# A minibinder meets bacterial asparaginase

Our target is a bacterial asparaginase, an enzyme that hydrolyzes asparagine. The site takes in the edge of a beta sheet and a largely nonpolar surface beside it.

Here is the target: MLSTFARIGRSQPSARAEAKPGRNDHVTTSSSLPLIAVIATGGTIASTTTASGATTPSLGADALLEGTAAQGAQLRAVNLMAVDSSSLTLADMQSISDEVRRQVEDDEVSAVIVLHGTDSMEETSLLTDLQLESDKPVVFTGSQFTAESESPDGPANVAAALAAALDPENRGRGVLVAFGGRLLKAWGLTKASADRADAFRSVTDKPARRLHLPAPVAGMRVDTVAVSPGADATHLHASLEAGVQGIVLVGLGSGNASQSVVSAAWECQASDIPLVVSSRVPFGVLKASYGGGGGGHDLAVVGAIHAAVLRAGQARILLAALIANEATPEEIAAAFAAE

And here is our starting binder, 94 residues long: GFEITEEDKEEIDEIIKEELEIHSDDDPAMFFGIAFAVLQFVFQKMAEKAEEEEDKGAPADKKNKYSEQTVRLPLEMEREDGEIEVKFKIEDLS

Computed backbone of the complex, before any changes:
């Protein structure tokens, strides 16, 4: 229990400041162009044909290049895996985060792009952000629509990711997601639309947090348990019997659940299993206040930790990372707080 | 690892010529179009190479089958008195 929030909520300034020694390598030649490492993890980019939408990005390219001093770039292609994002395990997500770290530690690399499926982009991008120790830009992107669709979005998304990677204003901003005309931070990201190009949103207008939780999460089990109105404890018990290390409860409203679920949450505390409560409500700050009879107050009384911002997918990633870094219950609660 | 063949370089040159026909010479979107098309080609070749090695008895774990393959593709823009010229070179990584 010697892990402190000094690693979670605050980086040592001298350690961050010392991470930039390779500045003067390429002052005088075309080989001094910024090198962008592009990591493929799955999705349709490699299978995209030269269909009309794929070869003519109709975006304002002048606006995309406005923020960069570079007159071009060099590209490194890294074929890491080909896994549908709906099938990524914590070990797979850890491998992606590890490859990002390897690339940013290469002094020749100026920035990293991750090509990722949309179903779990919010999970992998948050894990990568929690483990990133560089001010180099790291940008996730992918496609909502295939190359064969009426309006393929892969080319525009990759163009936006390249522009963001080349923009020095994006240094030190943590992991970003370039998608559907938006540039979003990983913290508080959610896929909010199944069928629109601008599929991602930030859950809240509050400033994104940056935490540092470098211990690997591969091999951990943290379950998500979603409840219906009036649900019993069957699914919560099933997760406990499976030997989870933590549970994210997806409650109703601001983090409410039935009394049967609240009663079963006592068993998490008795077993020293952290229980984090998020919500099926897609947007807004979740406030578990004393209102009497709302269920959320009763969950807090039995020791559940209310997530103020993160929804189920990201809450599961953060909880796994906190457990892997040996966070105390107090540190877990602080990590999920609004501020 | 993975190496771009001379035939691959010729095909990349053809892809670039096709992108240049789509864009006007002074269209900055040409930079992004070329970058996308070349990345797509290179990733396709990496996928084909991985498939060939699987057919020769590589491990059966398909979930994480792809190996790490790194190819440096220089994509440059130069300005000459108000004009933009896009140059495209393939560098060996080894």
């Amino acid at each position: 229990m010697l892990s402190t929030f000094a690693r979670i909520g605050r980086s040592q300034p001298s350690a961050r400041a010392e991470a930039k020694p390779g500045r003067n390598d390429h002052v005088t030649t075309s080989s001094s162009l910024p090198l962008i490492a592009v990591i493929a993890t799955g999705g349709t980019i490699a299978s995209t044909t030269t269909a009309s939408g794929a070869t003519t990005p109709s975006l304002g390219a002048d606006a995309l290049l406005e923020g960069t001093a570079a007159q071009g770039a060099q590209l490194r292609a890294v074929n890491l895996m080909a896994v549908d994002s709906s099938s990524l395990t914590l070990a797979d997500m850890q491998s992606i985060s590890d490859e990002v770290r390897r690339q940013v530690e290469d002094d020749e690399v100026s920035a990293v792009i991750v090509l990722h499926g949309t179903d779990s982009m919010e999970e992998t991008s948050l894990l990568t952000d929690l483990q990133l120790e560089s001010d180099k830009p790291v940008v996730f992107t992918g496609s909502q629509f295939t190359a064969e669709s009426e309006s393929p979005d892969g080319p525009a998304n990759v163009a936006a990711a390249l522009a963001a990677a080349l923009d020095p204003e994006n240094r030190g901003r943590g992991v970003l997601v370039a998608f559907g005309g938006r540039l979003l931070k990983a913290w508080g990201l959610t896929k909010a639309s199944a069928d629109r190009a601008d599929a991602f949103r930030s859950v809240t207008d509050k400033p994104a947090r940056r935490l540092h939780l470098p211990a690997p999460v591969a091999g951990m089990r943290v379950d998500t348990v979603a409840v219906s109105p009036g649900a019993d404890a069957t699914h919560l018990h099933a997760s406990l019997e499976a030997g989870v290390q933590g549970i994210v409860l997806v409650g109703l409203g601001s983090g409410n659940a039935s009394q049967s679920v609240v009663s079963a949450a006592w068993e998490c505390q008795a077993s020293d299993i952290p229980l984090v409560v998020s919500s099926r409500v897609p947007f807004g700050v979740l406030k578990a206040s004393y209102g009497g009879g709302g269920g959320g107050h009763d969950l807090a009384v039995v020791g559940a930790i209310h997530a103020a911002v993160l929804r189920a997918g990201q809450a599961r990633i953060l909880l796994a990372a906190l457990i892997a870094n040996e966070a105390t219950p107090e540190e877990i609660a602080a990590a999920f707080a609004a501020e | 690892g993975f190496e771009i063949t001379e035939e691959d370089k010729e095909e990349i040159d053809e892809i670039i010529k096709e992108e240049l026909e789509i864009h006007s010479d002074d269209d900055p979107a040409m930079f992004f179009g070329i970058a996308f098309a070349v990345l797509q080609f290179v990733f396709q070749k990496m996928a084909e190479k991985a498939e060939e090695e699987e057919d020769k008895g590589a491990p059966a774990d398909k979930k994480n089958k792809y190996s790490e393959q790194t190819v440096r593709l220089p994509l440059e823009m130069e300005r000459e008195d108000g004009e933009i010229e896009v140059k495209f070179k393939i560098e060996d990584l080894s």

At the outset, the binder's first strand pairs with that sheet edge, and its second helix lies across the neighboring surface. Each step makes one change to the parent sequence, meaning the best binder so far. All the structures and binding effects I describe are computed, not measured.

## The paired strand and the second helix

We begin with isoleucine in place of Thr70, a first-strand residue that grazes the target's Arg76, Ala77 and Val78. The way I see it, this is a non-event for predicted binding, and we keep threonine. Isoleucine sits more snugly against Arg76 and Val78, but that contact apparently adds little.

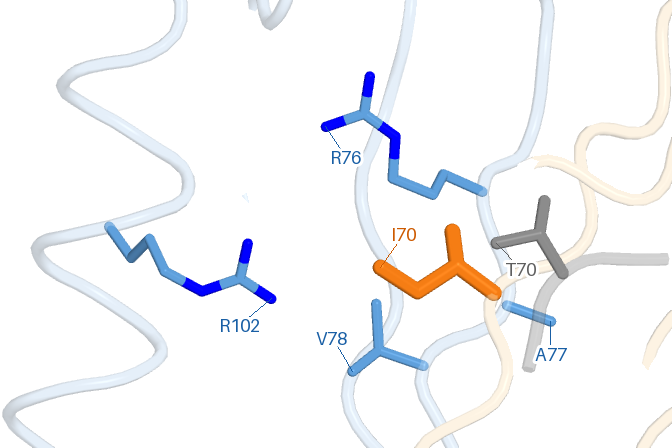
Isoleucine (orange) in place of the binder's Thr70 (gray), with target residues Arg76, Ala77 and Val78 in blue. Throughout, dashed lines are the polar contacts of just the one model drawn; the text counts only contacts that most of the models share.

Next comes glutamine in place of Leu39, which reaches from the second helix to the target's Val38. Judged against the parent sequence, the change confers greatly diminished predicted binding, so leucine stays. The variant has no reliable modelled placement. My inference is that a polar amide is costly to bury on this greasy surface.

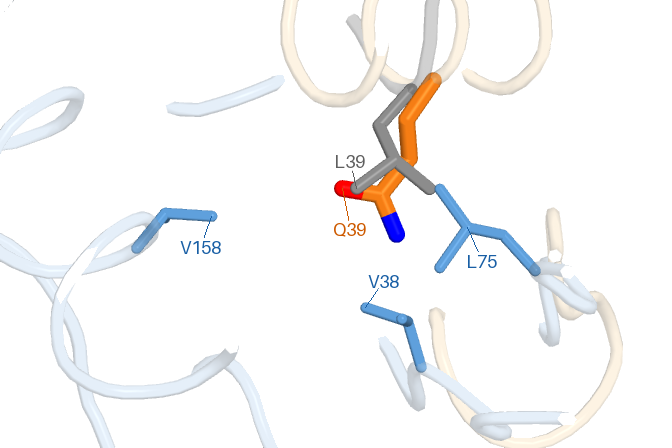
Glutamine in place of Leu39, overlaid on the parent's pose, near target Val38, Leu75 and Val158.

One turn along, we try tryptophan in place of Phe43, whose ring rests on the target's Val38, Ala40, Ala77 and Asn79. Given this change, the variant is expected to fall short of the parent sequence, and we drop it. Tryptophan keeps those neighbors and reaches target Leu115, while the binder shifts and gains contacts elsewhere. Perhaps the larger ring fits only by unsettling the helix.

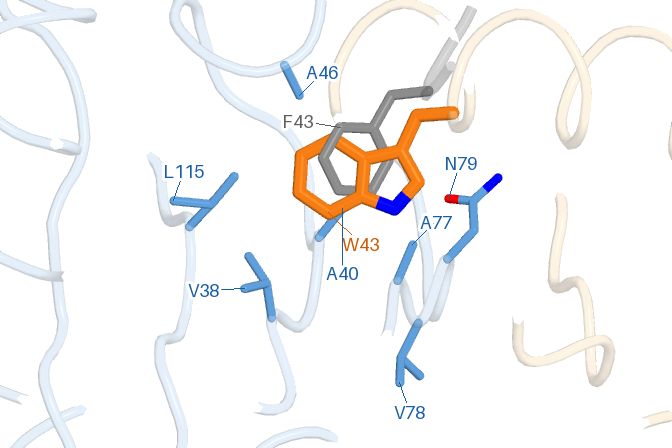
Tryptophan in place of Phe43, among target Val38, Ala40, Ala77, Asn79 and Leu115.

Back on the strand, consider lysine in place of Leu75, whose backbone hydrogen-bonds to the target's Ala73. As I read the prediction, this is a loss for binding, so leucine remains. Lysine loses that bond and only brushes target Thr28. The binder moves, and its Gln69 replaces its Val71 as the backbone partner of target Ala77. The charged side chain seems to upset the strand's register.

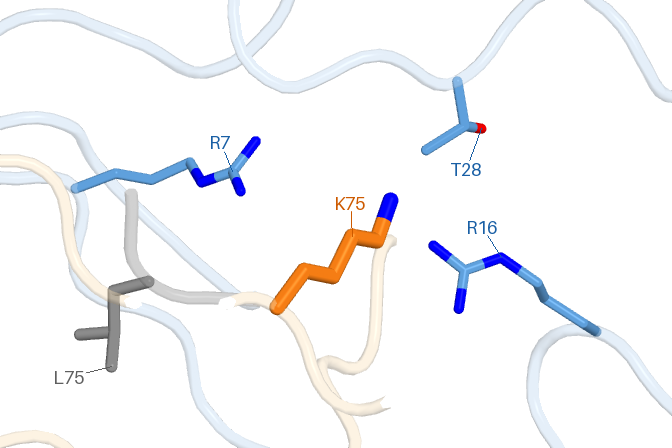
Lysine in place of the binder's Leu75, with the parent overlaid on the new pose, near target Arg7, Arg16 and Thr28.

Now take threonine in place of Lys63, in the loop before that strand, with no lasting target contact. Set against the parent sequence, it confers essentially no change in computed binding, and we keep lysine. Threonine finds no steady partner either, which probably explains the indifference.

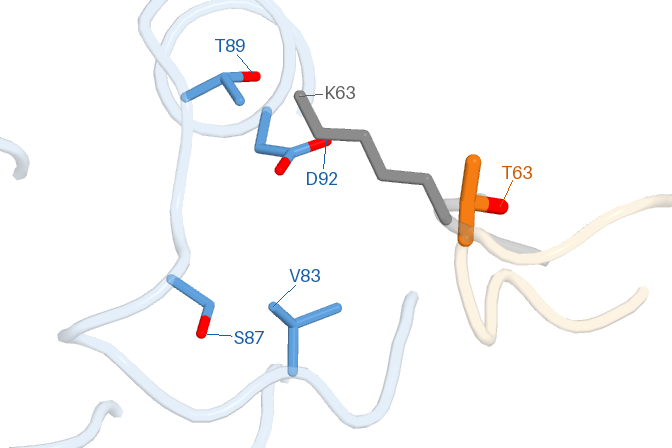
Threonine in place of Lys63, with target Val83, Ser87, Thr89 and Asp92.

What about arginine in place of Ala35? This second-helix alanine lightly touches the target's Leu75 and Leu162. With arginine, the variant is expected to fall far short of the parent sequence, and we discard it. No dependable bound arrangement emerges, but I suspect this nonpolar spot tolerates neither the length nor the charge.

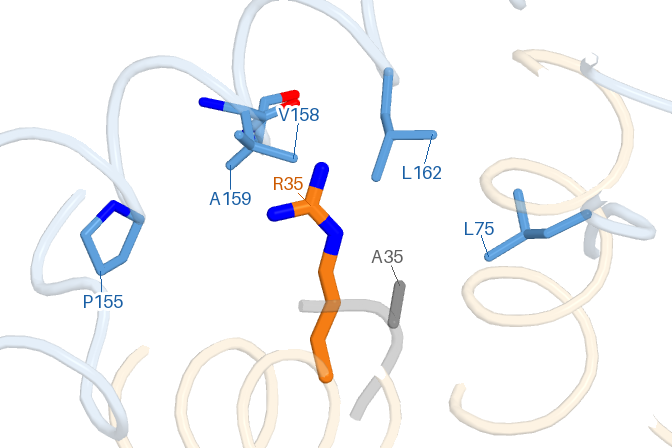
Arginine in place of Ala35, overlaid on the parent's pose, near target Leu75, Val158 and Leu162.

## The first helix and the two strands

On the first helix, we try valine in place of Glu19, which has no consistent target partner. To my eye, the predicted effect on binding is negligible, so glutamate stays. The pose shifts, but valine also fails to engage the target, suggesting that little depends on this side chain.

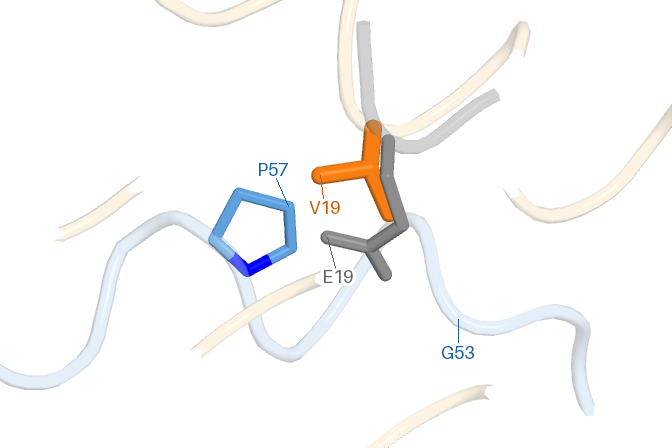
Valine in place of Glu19, with the parent overlaid on the new pose, near target Gly53 and Pro57.

Then comes threonine in place of Pro74, a first-strand residue that skims the target's Ala73 and Gln74. Judged against the parent sequence, it confers improved predicted binding, and we carry it forward. Threonine settles against Gln74, and elsewhere binder Asp25 gains a hydrogen bond to target Gln12. Proline suits strands poorly and beta-branched threonine suits them well, so a more regular strand is a plausible reason.

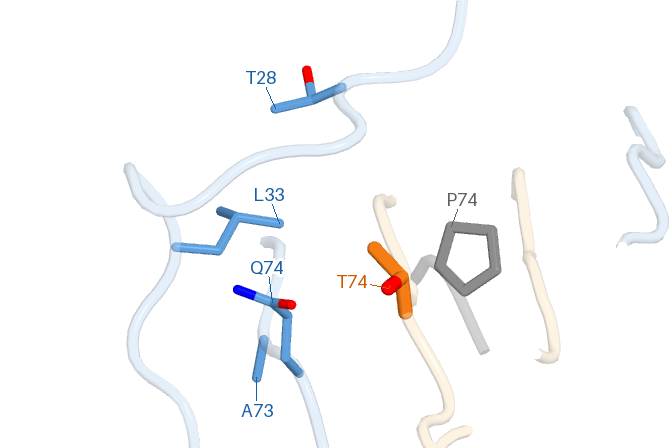
Threonine in place of Pro74, with the parent overlaid on the new pose, beside target Ala73 and Gln74.

On the second strand, we put tryptophan in place of Glu91, which lies against the target's Met1. Given this change, the variant is expected to bind less well than the parent sequence, and we leave it behind. Tryptophan still meets Met1, but binder Glu85 loses its salt bridge to target Arg7. The bulky ring may disturb how the target's N-terminal segment lies along this strand.

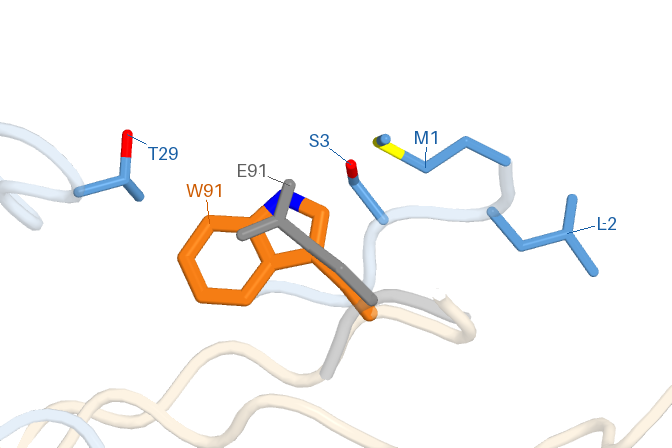
Tryptophan in place of Glu91, near target Met1, Leu2 and Ser3.

Now consider tryptophan in place of Lys9, a first-helix residue that touches and hydrogen-bonds to the target's Thr4. The way I see it, this is a loss for modelled binding, so we keep lysine. Tryptophan holds no steady contact, the pose shifts, and binder Asp13 parts from target Ile8. A slender polar side chain probably suits Thr4 better than a rigid ring does.

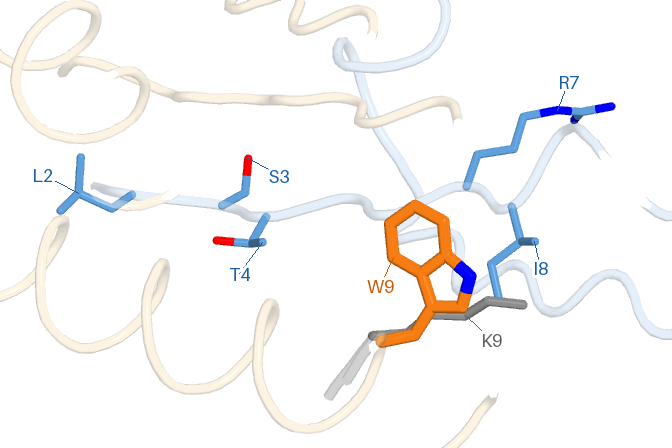
Tryptophan in place of Lys9, near target Thr4, Arg7 and Ile8.

## The helical faces and the sheet edge

Our next step is valine in place of Phe36, on the second helix, where the ring contacts the target's Ile45, Gly154, Pro155 and Val158. Compared with the parent sequence, valine confers stronger predicted binding, and we adopt it. It keeps Pro155 and Val158 and adds target Ala159, although the binder shifts and gives up contacts with target Ile8 and Gln12. A smaller nonpolar group may let the binder's helix sit more comfortably against the target's.

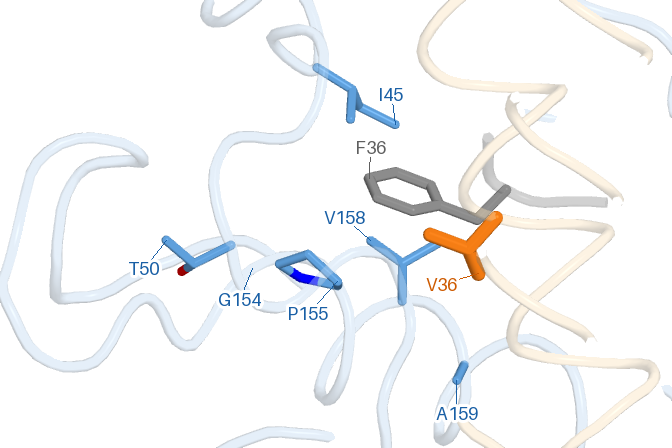
Valine in place of Phe36, with target Ile45, Pro155, Val158 and Ala159.

Along the first strand, we try phenylalanine in place of Glu76, which only brushes the target's Gln71 and Gly72. With this change, the variant is expected to trail the parent sequence in binding, so glutamate stays. The ring lies against target Ala70 and Gln71, but the pose moves, and the binder's Phe31 and Phe32 both lose Ala70. The newcomer seems to compete with rings already there.

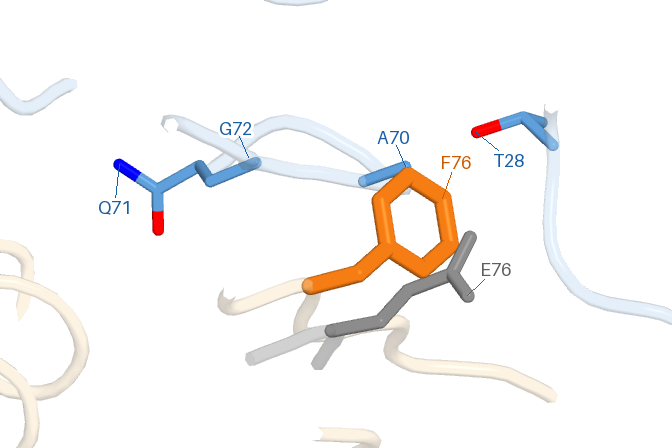
Phenylalanine in place of Glu76, beside target Ala70, Gln71 and Gly72.

Now take leucine in place of Arg72, on the same strand. This arginine hydrogen-bonds to target Gln74 and forms a salt bridge with target Glu108, while sitting near target Arg76. I read the change as a gain for predicted binding, and it joins the parent sequence. Leucine nestles against Gln74 and Arg76, and in the shifted pose binder Thr74 hydrogen-bonds to Gln74. Trading repulsion between positive charges for nonpolar contact likely outweighs the lost salt bridge.

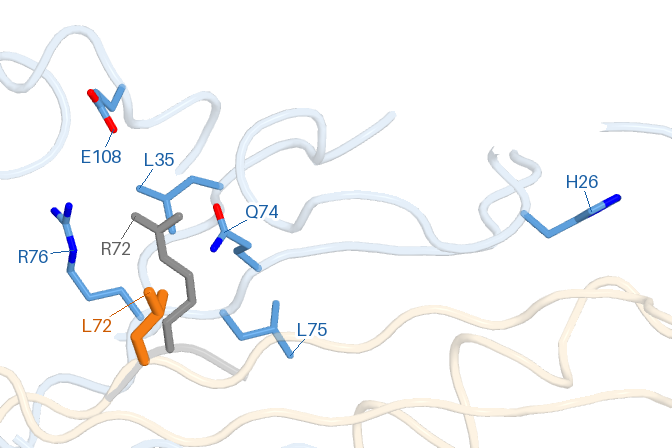
Leucine in place of Arg72, with target Gln74, Arg76 and Glu108.

On the first helix, we put leucine in place of Ile22, which grazes the target's Gly53. Judged against the parent sequence, this confers no real change in predicted binding, and isoleucine stays. Leucine makes only glancing contact with target Gly53 and Ala54, probably too little to distinguish the isomers.

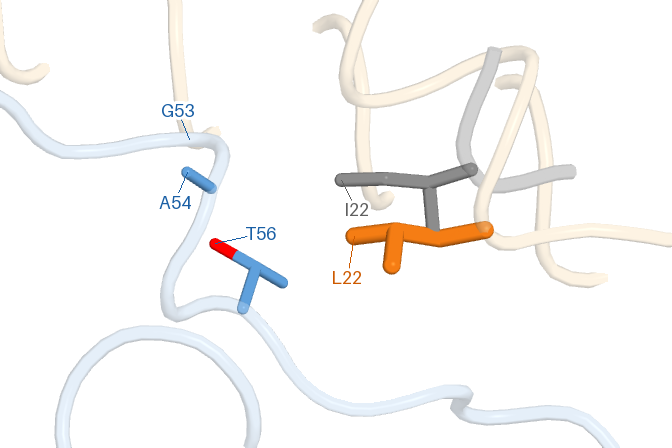
Leucine in place of Ile22, near target Gly53, Ala54 and Thr56.

## The whole interface

The best design carries threonine in place of Pro74, valine in place of Phe36 and leucine in place of Arg72. Its interface is modelled with confidence, and it is predicted to bind far better than the starting binder.

Here is its sequence: GFEITEEDKEEIDEIIKEELEIHSDDDPAMFFGIAVAVLQFVFQKMAEKAEEEEDKGAPADKKNKYSEQTVLLTLEMEREDGEIEVKFKIEDLS

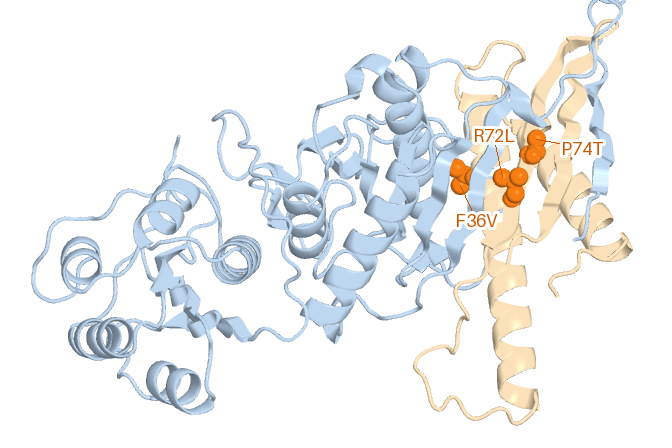
The final complex, with the target pale blue, the binder pale orange and the changed side chains as orange spheres.

So what does this target want? The predictions favor a nonpolar face on the binder's second helix: phenylalanines at 31, 32 and 43, leucine at 39, a small residue at 35, and valine over phenylalanine at 36. They disfavor arginine at 35, glutamine at 39 and tryptophan at 43.

They also favor a regular first strand, pairing with the target through the backbones of binder residues 71, 73, 75 and 77. That strand does best with leucine at 72, beside the target's Arg76, and threonine at 74. Lysine at binder position 75 and phenylalanine at 76 are best avoided.

The binder's first helix and second strand hold the target's N-terminal segment, where the predictions prefer polar Lys9 and Glu91 to tryptophan. Binder positions 19, 22, 63 and 70 seem indifferent to the changes tried. Throughout, the predictions favor side chains that fit their surroundings over those that simply add bulk.